# Side-chain swaps in a minibinder for larval cuticle protein III/IV

The target is larval cuticle protein III/IV from Drosophila miranda.

Target sequence: NENAEVKELVNEVNPDGFKTVVSLSDGSASQASGDVHGNIDGVFEWVSPEGVHVRVAYKADENGYQPSSDLLPVAPPIPEAILKSLAWIEAHPSKE

Starting binder: SLELKRKWLRRIRRAMEESEEALRNNSGPEAEIYRRGLRFLRILARLMEESIAKEEAREAARNQ

All structures and binding changes here are computer predictions, not lab measurements.

## A15G

In the binder's first helix, A15 rests against target Y65. Is there any binding benefit from A15G?

Yes, a slight predicted benefit. Glycine only grazes target Y65, so the contacts don't explain the gain. This mutant becomes the parent, the best design so far, on which new swaps are made.

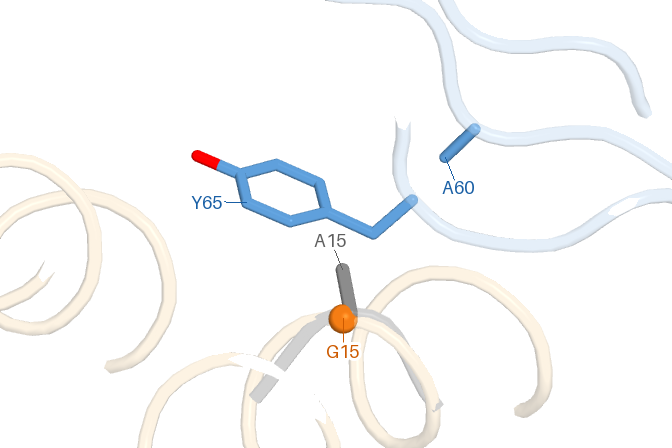
A15G near target A60 and Y65, with the old side chain gray, the new one orange and target residues blue. Dashes in these pictures mark polar contacts in a single prediction; the text follows the consensus of the predictions, so the two can differ.

## R11S, R36Q and R39L

Binder R11 hydrogen-bonds to target G38 and N39, R36 forms a salt bridge with target D26, and R39 bonds to the backbone of target A4. How does replacing all three compare with the parent?

The mutant is predicted to underperform it. The links to target N39, D26 and A4 disappear, and new hydrogen bonds from S11 and Q36 apparently don't compensate.

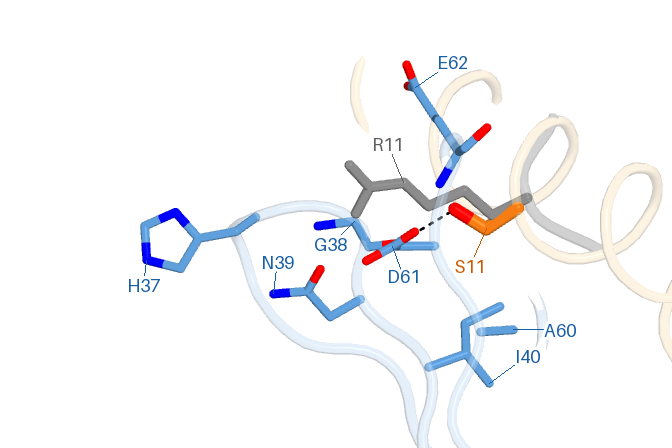
R11S beside target G38, N39, D61 and E62.

## K7R, G15A and S19N

Binder K7 touches target H37 and G38, while G15 and S19 skim target Y65. Claim: this mutant beats the parent. Agree or disagree?

Disagree; the prediction is that it probably binds worse. R7 keeps the backbone bond to target H37, and A15 and N19 both meet target Y65, leaving no obvious cause.

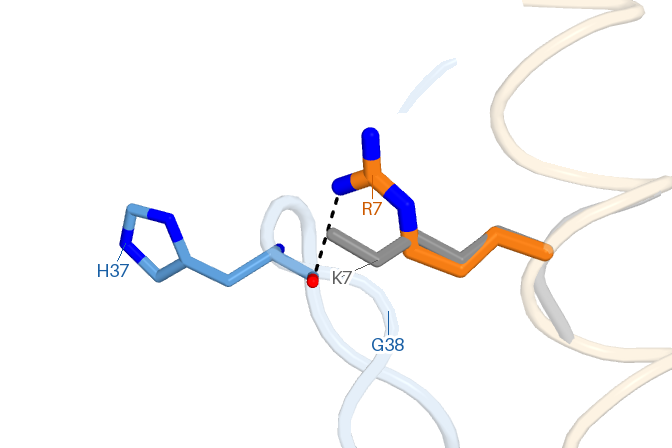
K7R beside target H37 and G38.

## M48L

In the binder's second helix, M48 lies against target F18. How should M48L rank against the parent?

Below it, in predicted binding. Leucine makes no lasting target contact, suggesting that methionine's longer, flexible chain reaches the ring better.

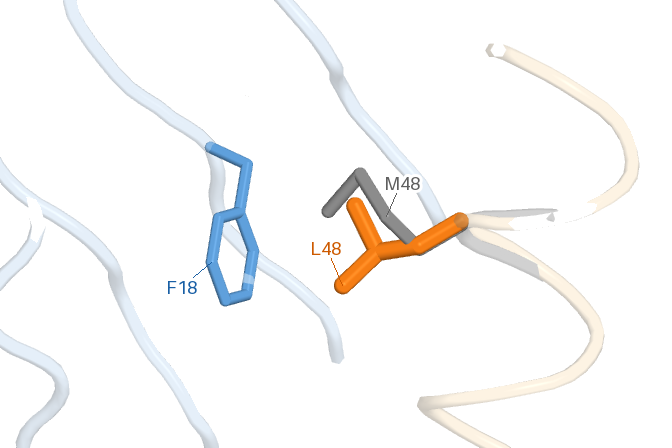
M48L near target F18.

## S19A and Y34V

Binder S19 brushes target Y65, and Y34 sits against target Y65, P67 and L72. Would these swaps be a gain or a loss?

A large predicted loss. Neither new residue holds a contact, and binder E32 and I33 lose target W46 and V56, respectively. That stretch of helix may sit less snugly, though neither swap can be blamed alone.

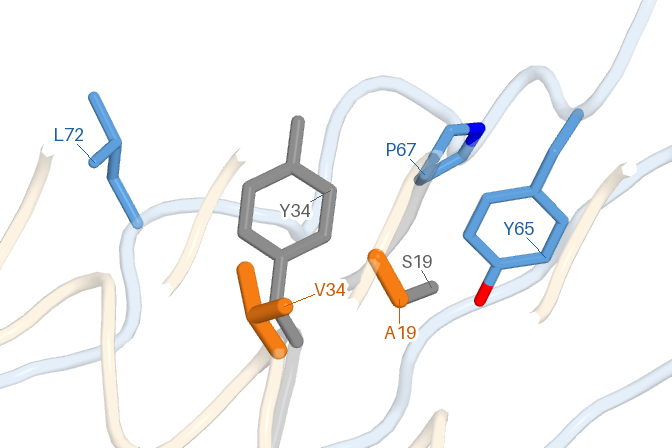
Y34V and S19A near target Y65, P67 and L72.

## E30M

Binder E30 only just reaches target L71 and L72. Which direction does binding move with E30M?

Downward, the prediction says. Methionine settles against both leucines, but binder Y34 loses target P67. The new hydrophobic contact may disturb the surrounding fit.

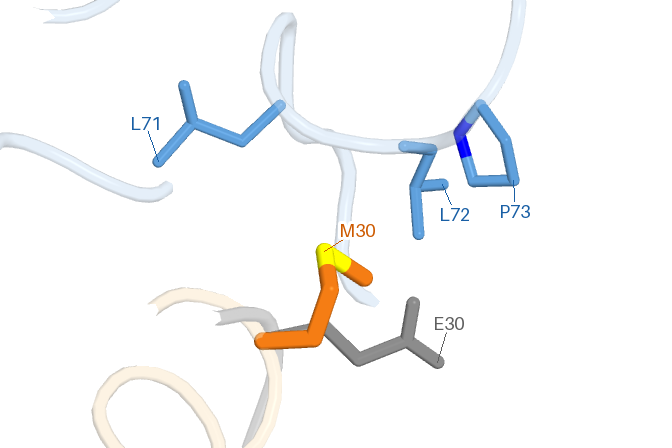
E30M beside target L71, L72 and P73.

## S1G, W8Y and Y34I

Binder S1 shares a backbone hydrogen bond with target P15. W8 nestles among target G17, F18, G34, G38 and I40 and bonds to target D35's backbone, while Y34 covers target Y65, P67 and L72. Do these swaps bring any benefit?

No predicted benefit, and no harm. G1 and Y8 preserve both hydrogen bonds, and tyrosine seems a workable aromatic substitute. I34 makes no stable contact, so the ring at binder position 34 is dispensable in this combination. The parent stays.

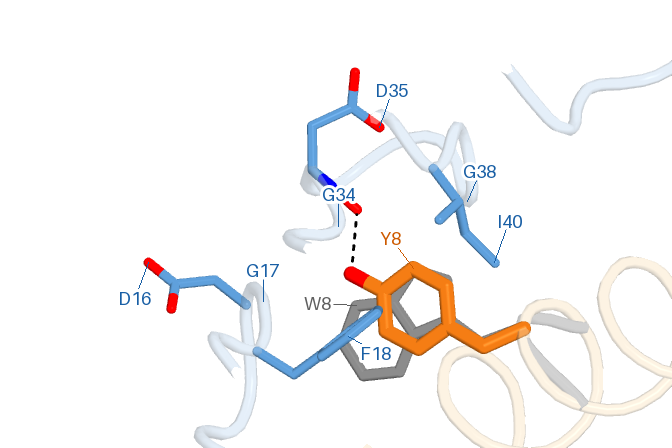
W8Y among target G17, F18, G34, D35, G38 and I40.

## W8I, E18W and S19Y

Binder W8 occupies that glycine-rich site, E18 bonds to target Y65's backbone, and S19 grazes the same tyrosine. How does this mutant compare with the parent?

It is expected to underperform. W18 and Y19 both lean on target Y65, but I8 retains only target F18 and I40. Isoleucine lacks a flat ring and a side-chain hydrogen-bond donor, which may outweigh the added contacts.

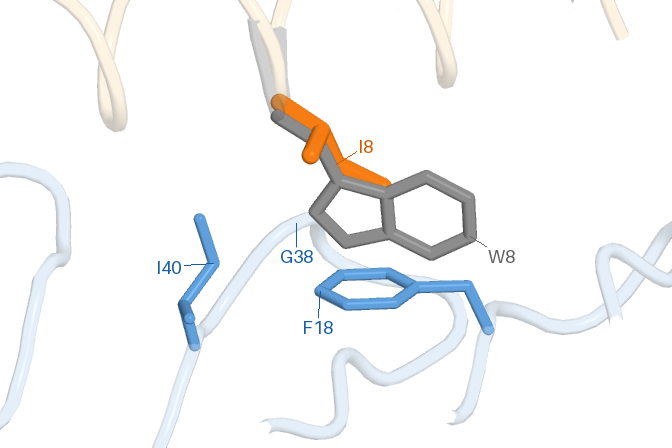
W8I near target F18, G38 and I40, with the old binder laid onto the new pose.

## K5M, G15A and S51E

Binder K5 touches target V13, S51 brushes it, and G15 skims target Y65. Claim: these swaps improve on the parent. Agree or disagree?

Disagree; predicted binding is about equal, and the parent stays. M5 and E51 meet target V13, and A15 regains target Y65. Small effects may cancel.

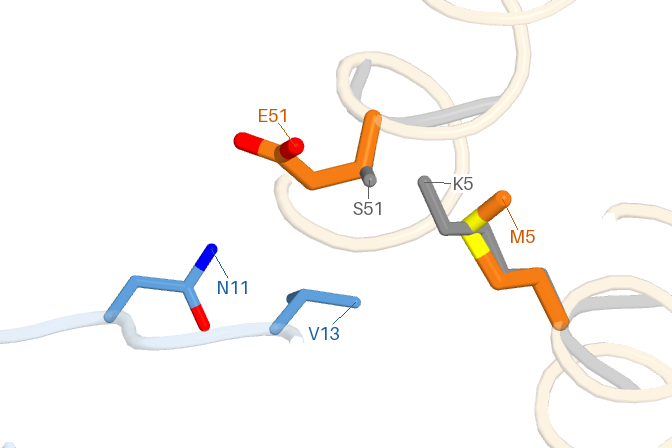
S51E and K5M near target N11 and V13.

## S1L

Binder S1 holds target P15 backbone to backbone. Where should S1L rank?

Below the parent, as modelled. Leucine rests on target N14 and P15, but the hydrogen bond is gone, apparently a poor trade.

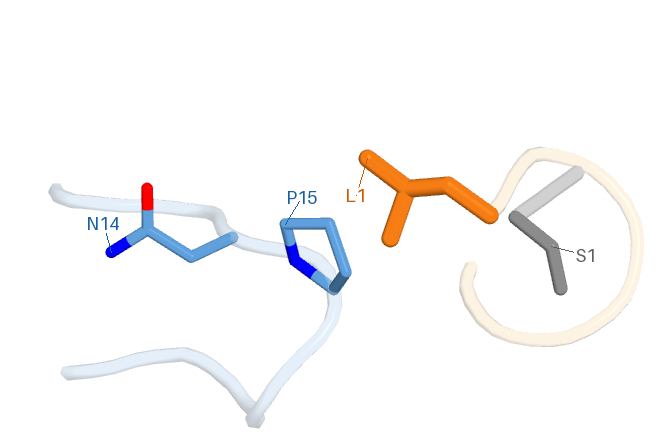
S1L beside target N14 and P15.

## L47A

Binder L47 lies on target L9 and N11. Would L47A be a gain or a loss?

Neither, by prediction, so leucine stays. Alanine scarcely reaches target N11, suggesting that this patch contributes little.

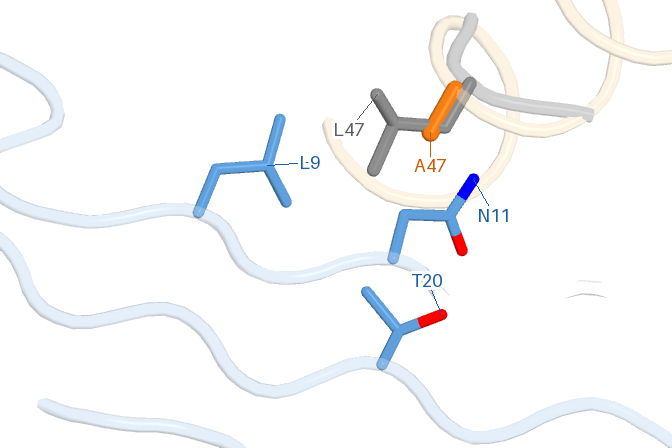
L47A near target L9, N11 and T20.

## K5Y, P29G and R39M

Binder K5 touches target V13, P29 has no stable partner, and R39 bonds to target A4's backbone. Which way does binding move with these swaps?

Upward in the prediction, making this the new parent. Y5 spans target V13 and N14, M39 meets target L24, and G29 stays out of contact. Methionine plausibly suits that hydrophobic leucine, but any of the swaps could be responsible.

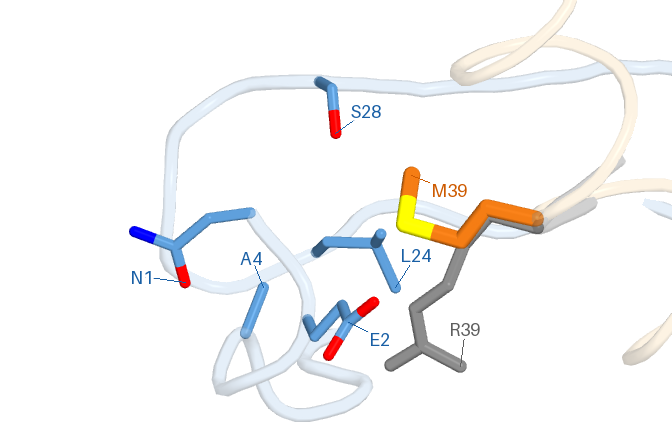
R39M near target A4, L24 and S28.

## G37Q

Binder G37 makes only glancing contact with target F44 and Y65. Is there any benefit from G37Q?

None; it is a predicted liability. Glutamine reaches target F44 and hydrogen-bonds to target Y65, but binder R11 and R14 lose contacts with target E62. The added bulk may shift the binder off that loop.

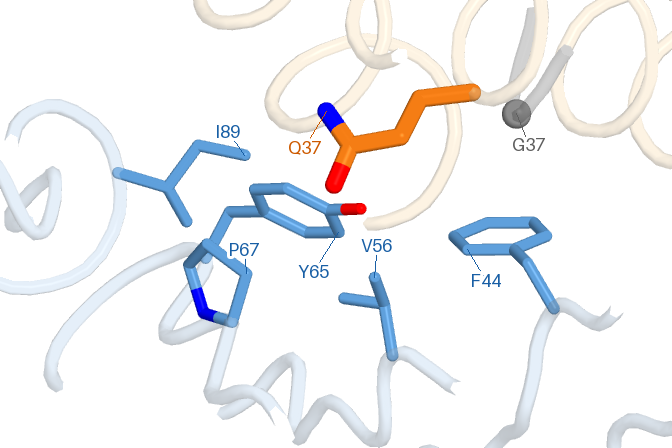
G37Q among target F44, V56, Y65 and P67.

## L4Y, W8K and M48Y

Binder L4 touches target V36, W8 sits between target F18 and G38, and M48 meets target V13 and F18. How does this mutant fare against the parent?

It is predicted to underperform badly. Y4 gains a bond to target D35's backbone, but K8 loses its own, and Y48 hardly reaches target F18. Placing a charge in tryptophan's largely nonpolar site is one likely cost.

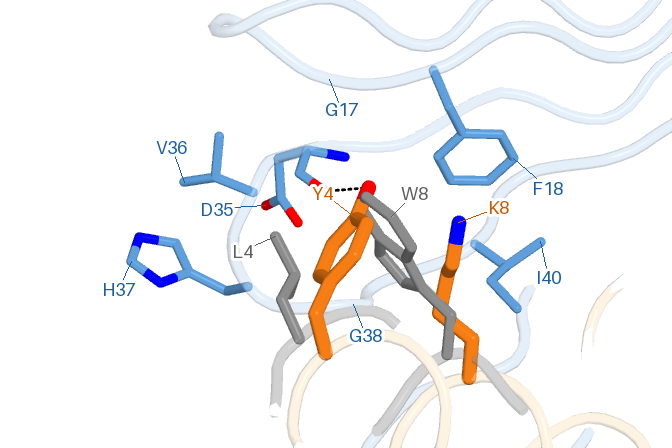
W8K and L4Y near target F18, D35, V36, G38 and I40.

## L4Y and I12R

Binder L4 rests on target V36, and I12 on target I40. Claim: this pair of swaps makes a better binder. Agree or disagree?

Disagree; computed binding is far worse. Y4 keeps target V36, while R12 presses a charged side chain against hydrophobic target F18 and I40. That looks unfavorable, although L4Y, shared with the previous mutant, may also contribute.

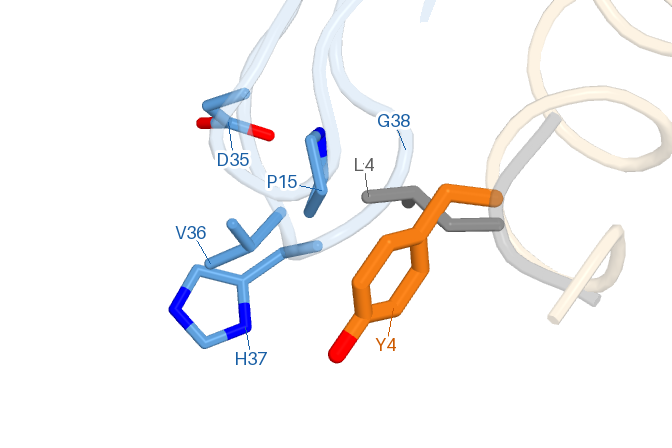
L4Y beside target D35, V36 and H37.

## R11S, Y34V and G37F

Binder R11 bridges target G38, N39 and A60 to E62. Y34 touches target Y65 and P67, and G37 skims target F44 and Y65. How should this mutant rank?

Far below the parent in predicted binding. F37 meets target F44, Y58 and Y65, but S11 gives up target N39 and V34 loses contact. Each position has featured in an earlier setback, so the blame may be shared.

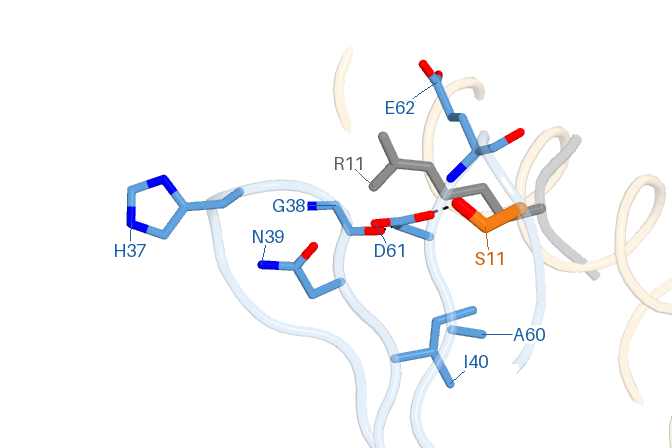
R11S near target G38, N39, A60, D61 and E62.

## L47Y

Binder L47 still lies on target L9 and N11. Would tyrosine be a gain or a loss?

A slight predicted loss. Y47 touches the same residues, so the contacts offer no clear explanation.

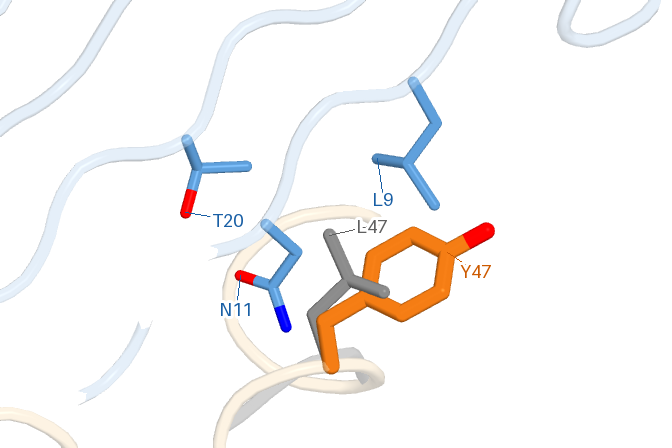
L47Y beside target L9, N11 and T20.

## E30V and L44D

Binder E30 now grazes target P73, and L44 sits on target F18, T20 and A32. Which direction does binding move with these swaps?

Upward, by prediction, and both are kept. V30 has no lasting contact, while D44 trades hydrophobic packing for a hydrogen bond to target T20. Threonine's hydroxyl is a plausible partner for aspartate, but neither swap is tested alone.

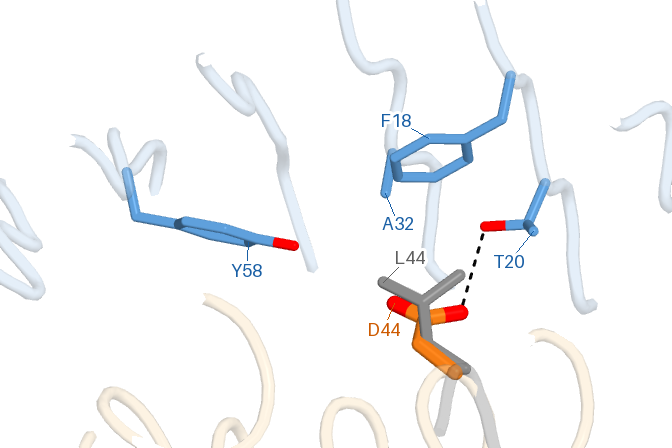
L44D among target F18, T20, A32 and Y58.

## What this target wants

That last mutant is the best overall, predicted to bind far better than the start, with a confidently modelled interface. It carries K5Y, A15G, P29G, E30V, R39M and L44D.

Final binder: SLELYRKWLRRIRRGMEESEEALRNNSGGVAEIYRRGLMFLRIDARLMEESIAKEEAREAARNQ

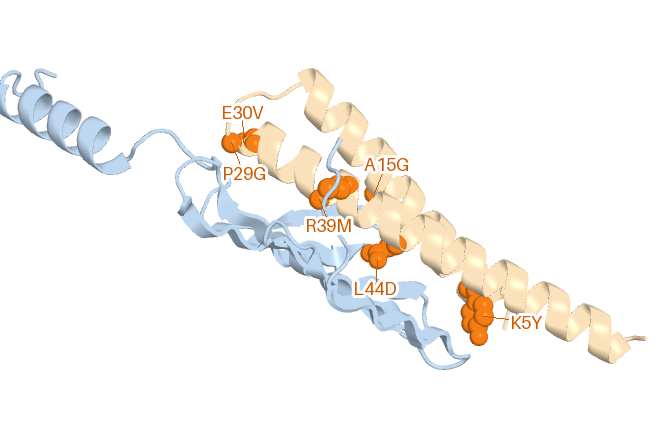
The final complex, with the target pale blue, the binder pale orange and side chains that differ from the start as orange spheres.

On the binder's first helix, the predictions favor an aromatic hydrogen-bond donor at position 8, beside target F18 and D35. They also favor arginine at 11, reaching target N39 and the E62 loop, and a hydrophobic residue at 12 against target I40. These preferences are inferred from combined swaps, whereas the slight edge for glycine at 15 is tested alone.

On the second helix, they favor glycine over bulkier residues at 37 and methionine at 48. Binder F40, never swapped, covers target V22, L24 and F44. Tyrosine at 34 is the safer choice, though one mutant tolerates isoleucine, and position 47 can shrink to alanine. Binder Y5, M39 and D44 each add a contact within a favorable combination, without earning individual credit.

The predictions argue against positive charges at binder positions 8 and 12, tyrosine at 4 and valine at 34, all seen only alongside other swaps. They also discourage adding bulk just to touch more target: S1L, E30M and G37Q each make new contacts, and each lowers predicted binding.